# Antibody substitutions against a cysteine-rich VLP

The target is the cysteine-rich VLP from Lachnobacterium bovis, or possibly one domain of it.

Target sequence: METKEETRYCRQCLLMDQAREGREKLDKYLSIIKKQDKTDEREYLRRLDLCRKCEKLVDATCSSCGCYVEFRAAVKHGKCPNNIW

Starting antibody Fv, numbered sequentially along each chain: VH: DVQLVESGGGLVQPGGSRKLSCAASGFTFSNYAMHWVRQAPEKGLEWVAYILQLLGATYYADTVKGRFTISRDNPKNTLFLQMTSLRSEDTAMYYCAREPGFNSRGGYALVVWGAGTTVTVSS VL: DIQLTQSPASLAVSLGQRVTISCRASESLDYNGVNYLQWYQQKPGQPPKLLIYAASKLASGVPARFSGSGSGTDFSLNIHPVEEDDIAMYFCQQGHERPLTFGGGTKLEIK

Folding the sequences together gives this model.
Amino acid sequence: METKEETRYCRQCLLMDQAREGREKLDKYLSIIKKQDKTDEREYLRRLDLCRKCEKLVDATCSSCGCYVEFRAAVKHGKCPNNIW
Amino acid sequence: DVQLVESGGGLVQPGGSRKLSCAASGFTFSNYAMHWVRQAPEKGLEWVAYILQLLGATYYADTVKGRFTISRDNPKNTLFLQMTSLRSEDTAMYYCAREPGFNSRGGYALVVWGAGTTVTVSS
Amino acid sequence: DIQLTQSPASLAVSLGQRVTISCRASESLDYNGVNYLQWYQQKPGQPPKLLIYAASKLASGVPARFSGSGSGTDFSLNIHPVEEDDIAMYFCQQGHERPLTFGGGTKLEIK
Repeated sequence: METKEETRYCRQCLLMDQAREGREKLDKYLSIIKKQDKTDEREYLRRLDLCRKCEKLVDATCSSCGCYVEFRAAVKHGKCPNNIW
Repeated sequence: DVQLVESGGGLVQPGGSRKLSCAASGFTFSNYAMHWVRQAPEKGLEWVAYILQLLGATYYADTVKGRFTISRDNPKNTLFLQMTSLRSEDTAMYYCAREPGFNSRGGYALVVWGAGTTVTVSS
Repeated sequence: DIQLTQSPASLAVSLGQRVTISCRASESLDYNGVNYLQWYQQKPGQPPKLLIYAASKLASGVPARFSGSGSGTDFSLNIHPVEEDDIAMYFCQQGHERPLTFGGGTKLEIK
């Protein structure tokens, strides 16, 4: 059965798949995140430190949602699907 | 074959600048956080900086913050360290190093190391 | 910053003996039961080589005569039996938090 969280993560995963295709596409999708919606640097690094220690990390992505942790952690009001942050 | 090869070292005057390069091969470079670590002659190891895989967030040791800039060019599989305002204390062998990539809970373990390049800061 | 204190600074042992190198951290390296402490070997003229990660896990290709133990703030690297190839510097490193820090190193020699 589908959940709200799964639907939201599908959109994030699409953005992340496109980011793998090159730097130019990455820059485009970073511009979609408004400055006020970006996580500040201190919190961003804190979130990534926790992801670095997480058993769900596979090839820079979270295995719970398949999204790149760098992108997921960069959204200010984002939440870890495993409640680690 | 997984390999990291540093270059760009040499003799530099105090206050000078130097840019180090680290060429990566044998793995998908853009999947890994990368580090610089240095070792002064007959001394211990000192971590210098890291840069993340895709978005390029960086972190620096206090001893180099404001003077050194770590960067990467993922299409060219190359890591850089731009050093400025060099001091005699910066004299060291500089290594680039790679974190574990796949499903690793090593924290900041450094799995792959280059052979290093020497920077000597002397009058 | 987390400081790592290694002891001894140097030692010399006979082939076949057991060596224990200590690393003490100024703060706990434990996160959810995993201790983020690495051990590296550095032979003369070579870069460091990872031996042990997460305090006790053997890196790929490292002989079983190397082992790591400890938790919290106190960690040890054991080598048994010591072989000629083990002449090197040994460093501990914490990967628990930024900035990464290394111990001062231990020089191992064969008598």

All structures and binding changes described here come from computation, and none has been confirmed by measurement.

## 1. Heavy-chain A33 and light-chain Y36

What happens with A to L at heavy-chain position 33 and Y to H at light-chain position 36?

The pair is predicted to be harmful, so the starting design remains the parent sequence. In the parent, A33 in CDR-H1 only grazes target R52, while Y36 in CDR-L1 rests against target K53. The new design has no reliable modelled pose. Leucine may crowd the space near R52, or histidine may cover the lysine less well, but the effects cannot be separated.

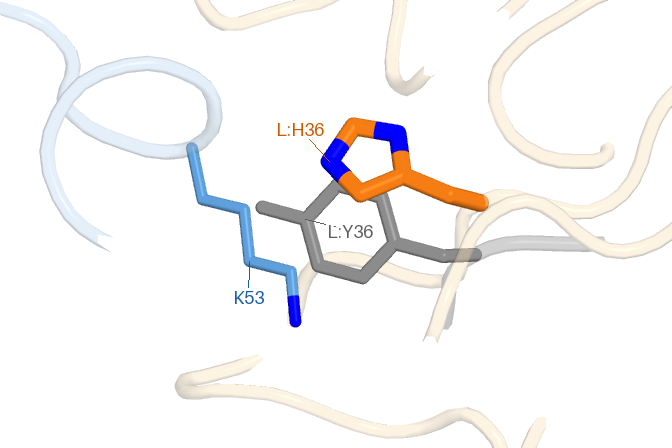
Light-chain Y36H beside target K53, with the old side chain in gray, the new one in orange and target residues in blue. Throughout, dashed lines are the polar contacts of just the one model drawn; the text counts only contacts that most of the models share.

## 2. Heavy-chain F102

What does F to Y at heavy-chain position 102 do?

It is predicted to be harmless, with no gain, and is not kept. This CDR-H3 phenylalanine brushes the target loop at V58 and D59. Tyrosine also reaches target L57, just as lightly, and heavy-chain L54 picks up packing against target E70. With the ring so loosely engaged, an added hydroxyl probably has little to act on.

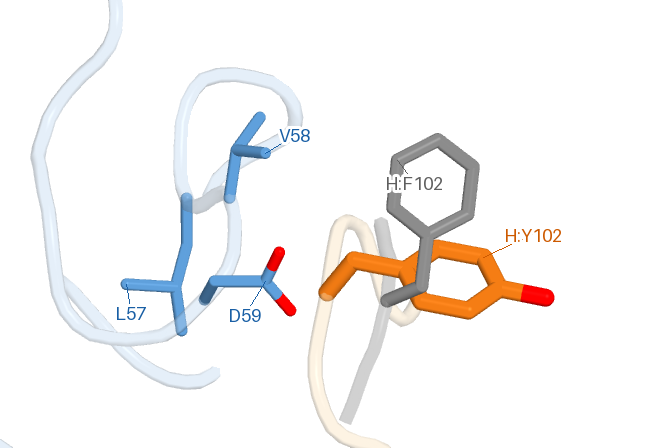
Heavy-chain F102Y with target L57, V58 and D59.

## 3. Heavy-chain R105 and G107

How does the design fare with R to Y at heavy-chain position 105 and G to E at position 107?

Binding is predicted to suffer, and the parent sequence stays. Within CDR-H3, R105 lies against target E55 and G107 makes slight contact with target R52. The variant yields no dependable pose. Removing a positive charge and adding a negative one near E55 could be unfavorable, and the loop may also need glycine's small size or flexibility.

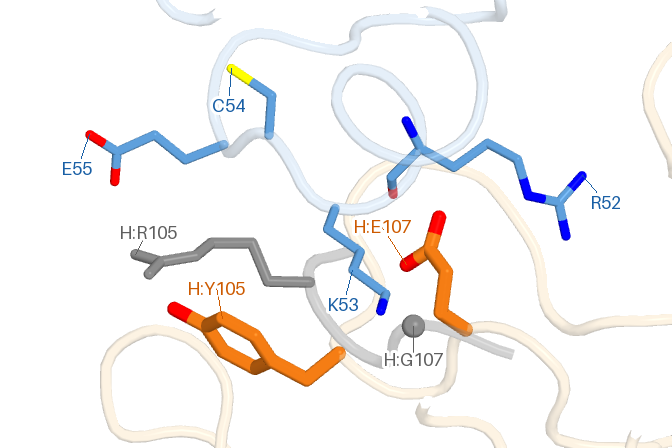
Heavy-chain R105Y and G107E with target R52, K53, C54 and E55.

## 4. Heavy-chain Y108 and light-chain Y36

What follows from Y to F at heavy-chain position 108 with Y to I at light-chain position 36?

This combination is predicted to be harmful and is dropped. Y108 in CDR-H3 hydrogen-bonds to target D49 and R52 and packs against R52, while light-chain Y36 contacts target K53. The variant cannot be placed with confidence. Phenylalanine lacks the hydroxyl for side-chain hydrogen bonds, and isoleucine offers the lysine no flat ring, so either loss could matter.

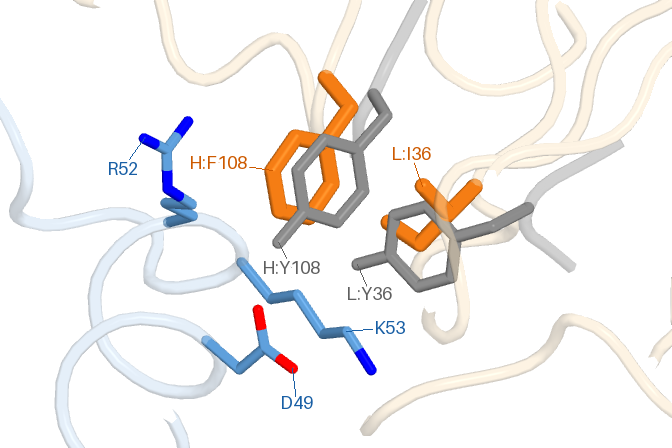
Heavy-chain Y108F and light-chain Y36I with target D49, R52 and K53.

## 5. Heavy-chain L55 and light-chain Y36

What if L to V at heavy-chain position 55 accompanies Y to I at light-chain position 36?

The prediction is again harmful, leaving the parent sequence unchanged. L55 in CDR-H2 nestles against target L26, L30, E70 and F71, and a backbone hydrogen bond links it to E70. No trustworthy pose emerges for the variant. The shorter valine may fall short of this largely hydrophobic patch, although replacing the light-chain tyrosine beside target K53 could equally be responsible.

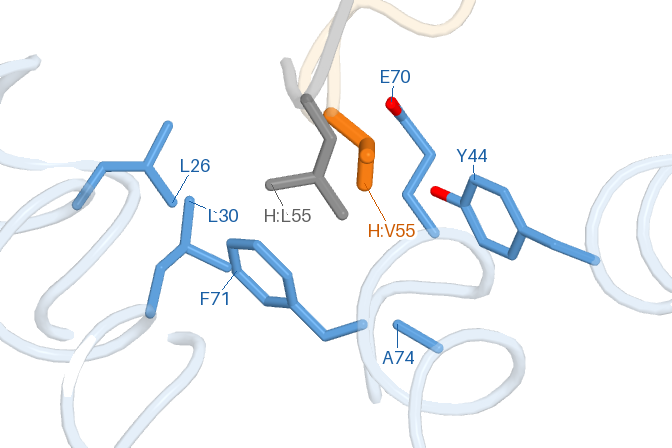
Heavy-chain L55V, laid onto the parent's pose, with target L26, L30, Y44, E70, F71 and A74.

## 6. Heavy-chain F102 and light-chain R98

What comes of F to H at heavy-chain position 102 and R to H at light-chain position 98?

Together they are predicted to be harmless but bring no advantage, so neither is kept. H102 skims target L57, V58 and D59, much as tyrosine does. In CDR-L3, R98 packs against target L45 and forms a salt bridge with target D49, whereas histidine only grazes D49. Meanwhile, heavy-chain N31, L52 and Q53 gain packing against target D59, R52 and A60, respectively. These gains may offset the lost salt bridge, or the bridge may contribute little.

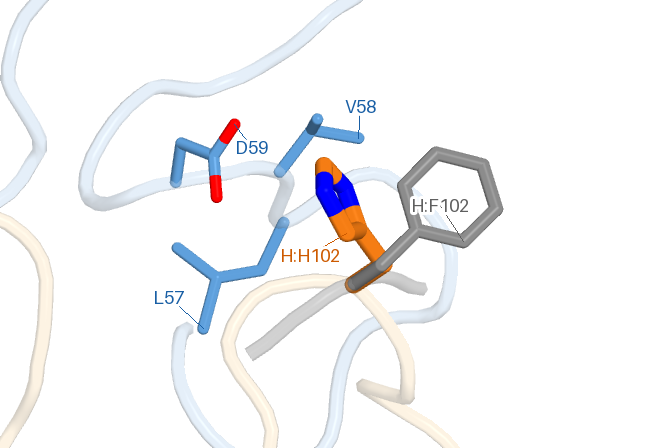
Heavy-chain F102H with target L57, V58 and D59.

## 7. Heavy-chain Y50 and L52

What is the effect of Y to F at heavy-chain position 50 and L to F at position 52?

Predicted binding is about the same, making this a harmless pair that is not carried forward. In CDR-H2, Y50 lightly touches target L45, D49 and R52, and phenylalanine retains only the touch on L45. Position 52 moves from packing on target L48 and E70 to target L45 and L48. Heavy-chain L54 gains target E70 and heavy-chain F102 gains target L48, but heavy-chain L55 loses target F71. The leucine-rich helix face seems to accept either hydrophobic shape.

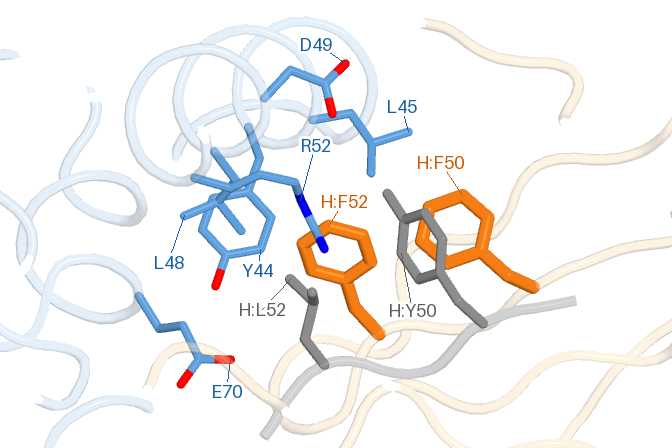
Heavy-chain L52F and Y50F with target Y44, L45, L48, D49, R52 and E70.

## 8. Heavy-chain N103

What does N to T at heavy-chain position 103 change?

This substitution is predicted to be very helpful, and the design becomes the parent sequence. Asparagine at this CDR-H3 position packs against target V58, while threonine only brushes target D59 and A60. The larger change is a shift in the whole pose. Heavy-chain N31 now packs against and hydrogen-bonds to target R23, and heavy-chain Y50 settles on target L45. Heavy-chain L54 leaves target Y68, and both it and heavy-chain L55 lose their backbone hydrogen bonds to target E70.

Threonine's own contacts do not explain the gain. Its branched side chain may favor a loop shape that lets the antibody seat better.

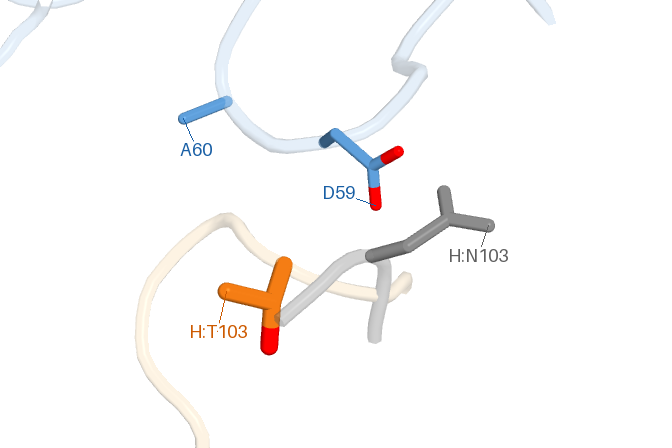
Heavy-chain N103T with target D59 and A60, the old binder laid onto the new pose.

## 9. Heavy-chain L52

How does L to R at heavy-chain position 52 turn out?

It is predicted to be severely harmful and is discarded. In the shifted pose, this leucine lies against target Y44 and L45, and with arginine no convincing pose is found. Since phenylalanine is tolerated here in design 7, albeit in the earlier pose, the likely problem is placing a charge against a hydrophobic surface.

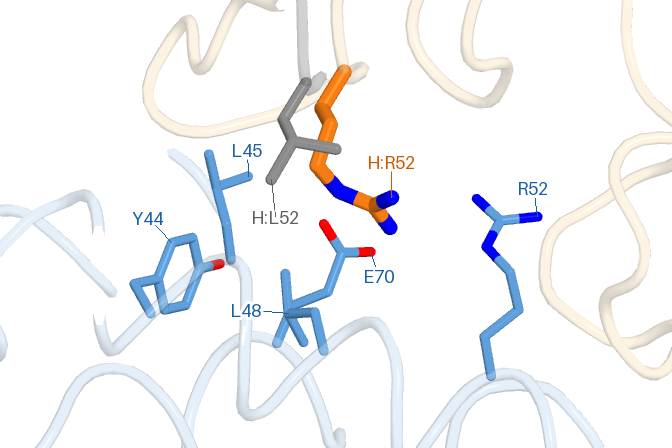
Heavy-chain L52R with target Y44, L45, L48, R52 and E70.

## 10. Heavy-chain F102 and light-chain E97

What results from F to W at heavy-chain position 102 and E to R at light-chain position 97?

The pair is predicted to be helpful, and both enter the parent sequence. Since the pose shift, F102 is well engaged, packing against target L48, R52, L57, A60, V69 and E70, with a backbone hydrogen bond to A60. Tryptophan keeps that bond and the packing on R52, A60 and V69, and adds a backbone bond to target D59. Heavy-chain S104 gains a backbone bond to target L57, and light-chain H96 gains a hydrogen bond to target K53. Heavy-chain N31, L52 and R105 lose packing on target R23, Y44 and C54, respectively.

The larger ring may help align CDR-H3 with the target loop. Neither residue at light-chain position 97 makes lasting contact, but the charge reversal could act at a distance, so the credit stays with the pair.

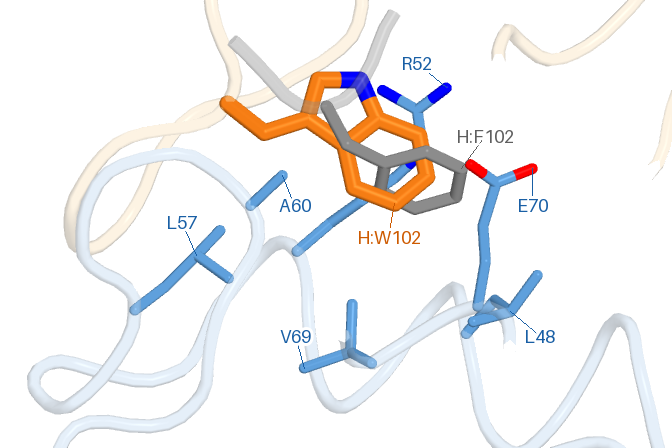
Heavy-chain F102W with target L48, R52, L57, A60, V69 and E70.

## 11. Heavy-chain Y108 and light-chain Y36

What about Y to Q at heavy-chain position 108 with Y to I at light-chain position 36?

A strongly harmful effect is predicted, and the parent sequence stands. Y108 hydrogen-bonds to target D49 and lies against target R52, while Y36 still contacts target K53. The variant has no credible pose. Glutamine can form hydrogen bonds but lacks a ring to lay against arginine. Because Y36I is also present, as in designs 4 and 5, the cost of changing Y108 alone is unknown.

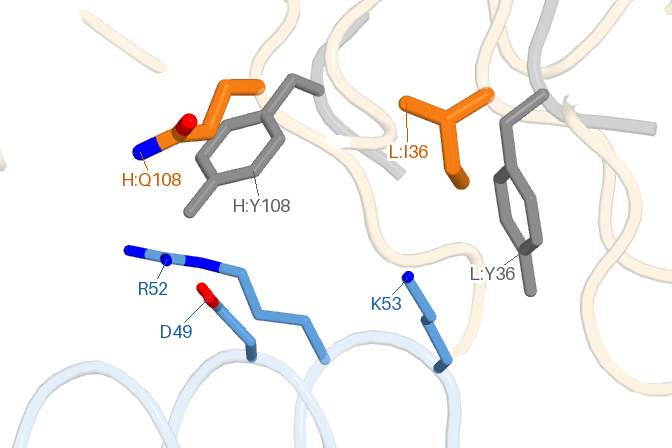
Heavy-chain Y108Q and light-chain Y36I with target D49, R52 and K53.

## 12. Heavy-chain G56 and T58

What do G to S at heavy-chain position 56 and T to S at position 58 do?

They are predicted to be helpful, and this design becomes the parent sequence. In CDR-H2, position 56 trades a faint contact with target E70 for one with target E41. T58 only grazes target E41 and L45, whereas S58 makes a backbone hydrogen bond with E41. Heavy-chain S30 gains a backbone bond to target R23, and heavy-chain N31 and L52 recover their packing on target R23 and Y44. Heavy-chain L54 loses target E70, and the bonds gained by heavy-chain S104 and light-chain H96 in design 10 disappear. The serines may let CDR-H2 settle closer to the E41 helix, though neither is tested alone.

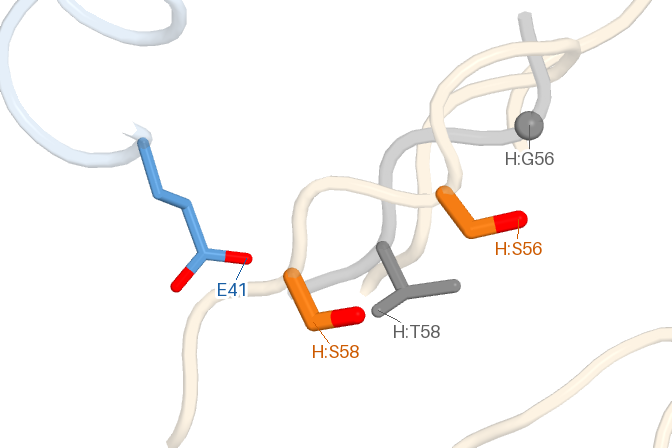
Heavy-chain T58S and G56S with target E41.

## 13. Heavy-chain Q53 and W102

What happens with Q to E at heavy-chain position 53 and W to Y at position 102?

These substitutions are predicted to be harmful and are not kept. Q53 in CDR-H2 packs against target E70. Glutamate forms a salt bridge with target R52 but also sits near the like charge of E70. Tyrosine preserves most of tryptophan's packing, exchanging target L48 for L57, and keeps the backbone bond to target A60. However, heavy-chain T103 and G106 lose their backbone bonds to target D59 and R52. Repulsion, a loosened CDR-H3 or both may outweigh the new salt bridge.

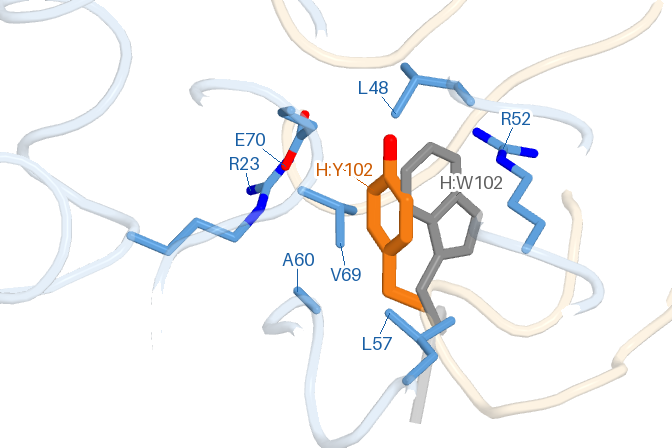
Heavy-chain W102Y with target R23, L48, R52, L57, A60, V69 and E70.

## 14. Heavy-chain R105 and light-chain Y31

How do R to Y at heavy-chain position 105 and Y to R at light-chain position 31 affect the design?

The prediction is harmless, with no improvement, so the parent sequence is retained. R105 runs along target K53, C54 and E55, while tyrosine makes no lasting contact. Position 31 in CDR-L1 packs against target K53 as either residue. Light-chain R98 gains packing and a salt bridge with target D49, and heavy-chain S104 regains its backbone bond to target L57. These may balance the backbone bonds lost between heavy-chain S30, T103 and G106 and target R23, D59 and R52. Tolerance of R105Y here casts suspicion on G107E in design 3, although the parent and pose differ.

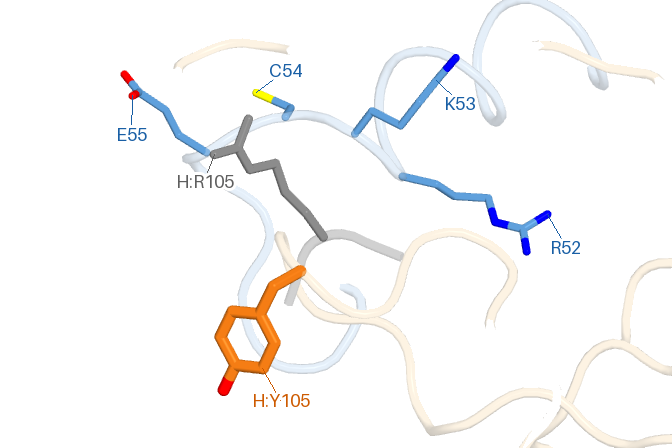
Heavy-chain R105Y with target R52, K53, C54 and E55.

## 15. Heavy-chain L54 and A57

What follows from L to E at heavy-chain position 54 and A to W at position 57?

This pair is predicted to be very harmful and is set aside. In CDR-H2, L54 packs against target L26, D27 and L30, and A57 fits against target E41, Y44 and L45. The variant's pose is too uncertain to interpret. Glutamate would bring a negative charge beside leucines and an aspartate, and tryptophan may be too bulky for alanine's space.

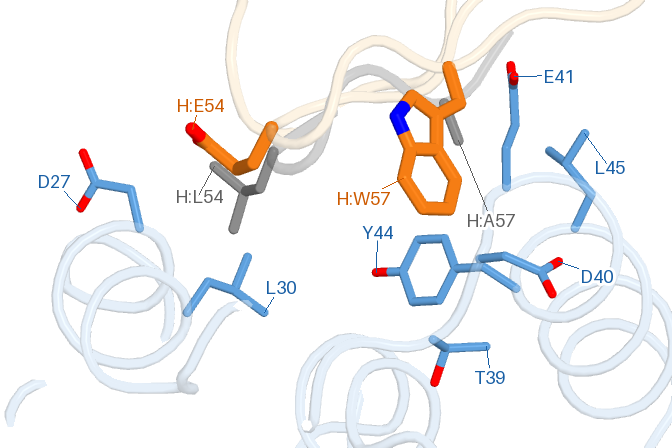
Heavy-chain L54E and A57W with target D27, L30, T39, D40, E41, Y44 and L45.

## The resulting antibody

Design 12 is the best overall, carrying heavy-chain G56S, T58S, F102W and N103T and light-chain E97R. It is predicted to bind far better than the starting design, with moderate confidence in the modelled interface.

Final sequence: VH: DVQLVESGGGLVQPGGSRKLSCAASGFTFSNYAMHWVRQAPEKGLEWVAYILQLLSASYYADTVKGRFTISRDNPKNTLFLQMTSLRSEDTAMYYCAREPGWTSRGGYALVVWGAGTTVTVSS VL: DIQLTQSPASLAVSLGQRVTISCRASESLDYNGVNYLQWYQQKPGQPPKLLIYAASKLASGVPARFSGSGSGTDFSLNIHPVEEDDIAMYFCQQGHRRPLTFGGGTKLEIK

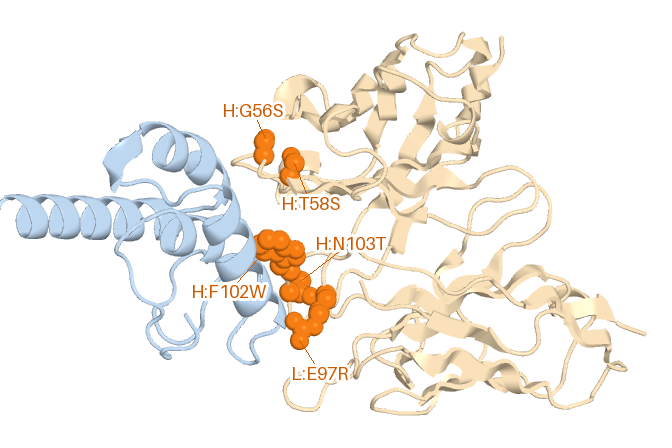
The final complex, with the target in pale blue, the antibody in pale orange and side chains that differ from the start as orange spheres.

## What does this target want from a binder?

The predictions favor hydrophobic CDR-H2 side chains against the target's helices, with heavy-chain L52 on target Y44 and L45, and heavy-chain L54 and L55 around target L30. Small residues at heavy-chain positions 56 to 58 suit the approach to target E41, while heavy-chain S30 and N31 supply hydrogen bonds to target R23.

In CDR-H3, they favor threonine at position 103, the only gain traced to a single substitution, beside a large aromatic at 102, with the backbone bonding to target D59 and A60. Heavy-chain E99 provides a salt bridge to target R52, and heavy-chain Y108 combines packing on R52 with a hydrogen bond to target D49. Light-chain Y36 against target K53 appears worth keeping, while heavy-chain position 105 and light-chain positions 31 and 98 seem more forgiving.

The clearest thing to avoid is arginine at heavy-chain position 52. On the weaker evidence of paired substitutions, the predictions also disfavor acidic residues at heavy-chain positions 53, 54 and 107, added bulk at heavy-chain 33 and 57, a shorter side chain at heavy-chain 55, and replacing heavy-chain Y108 or light-chain Y36.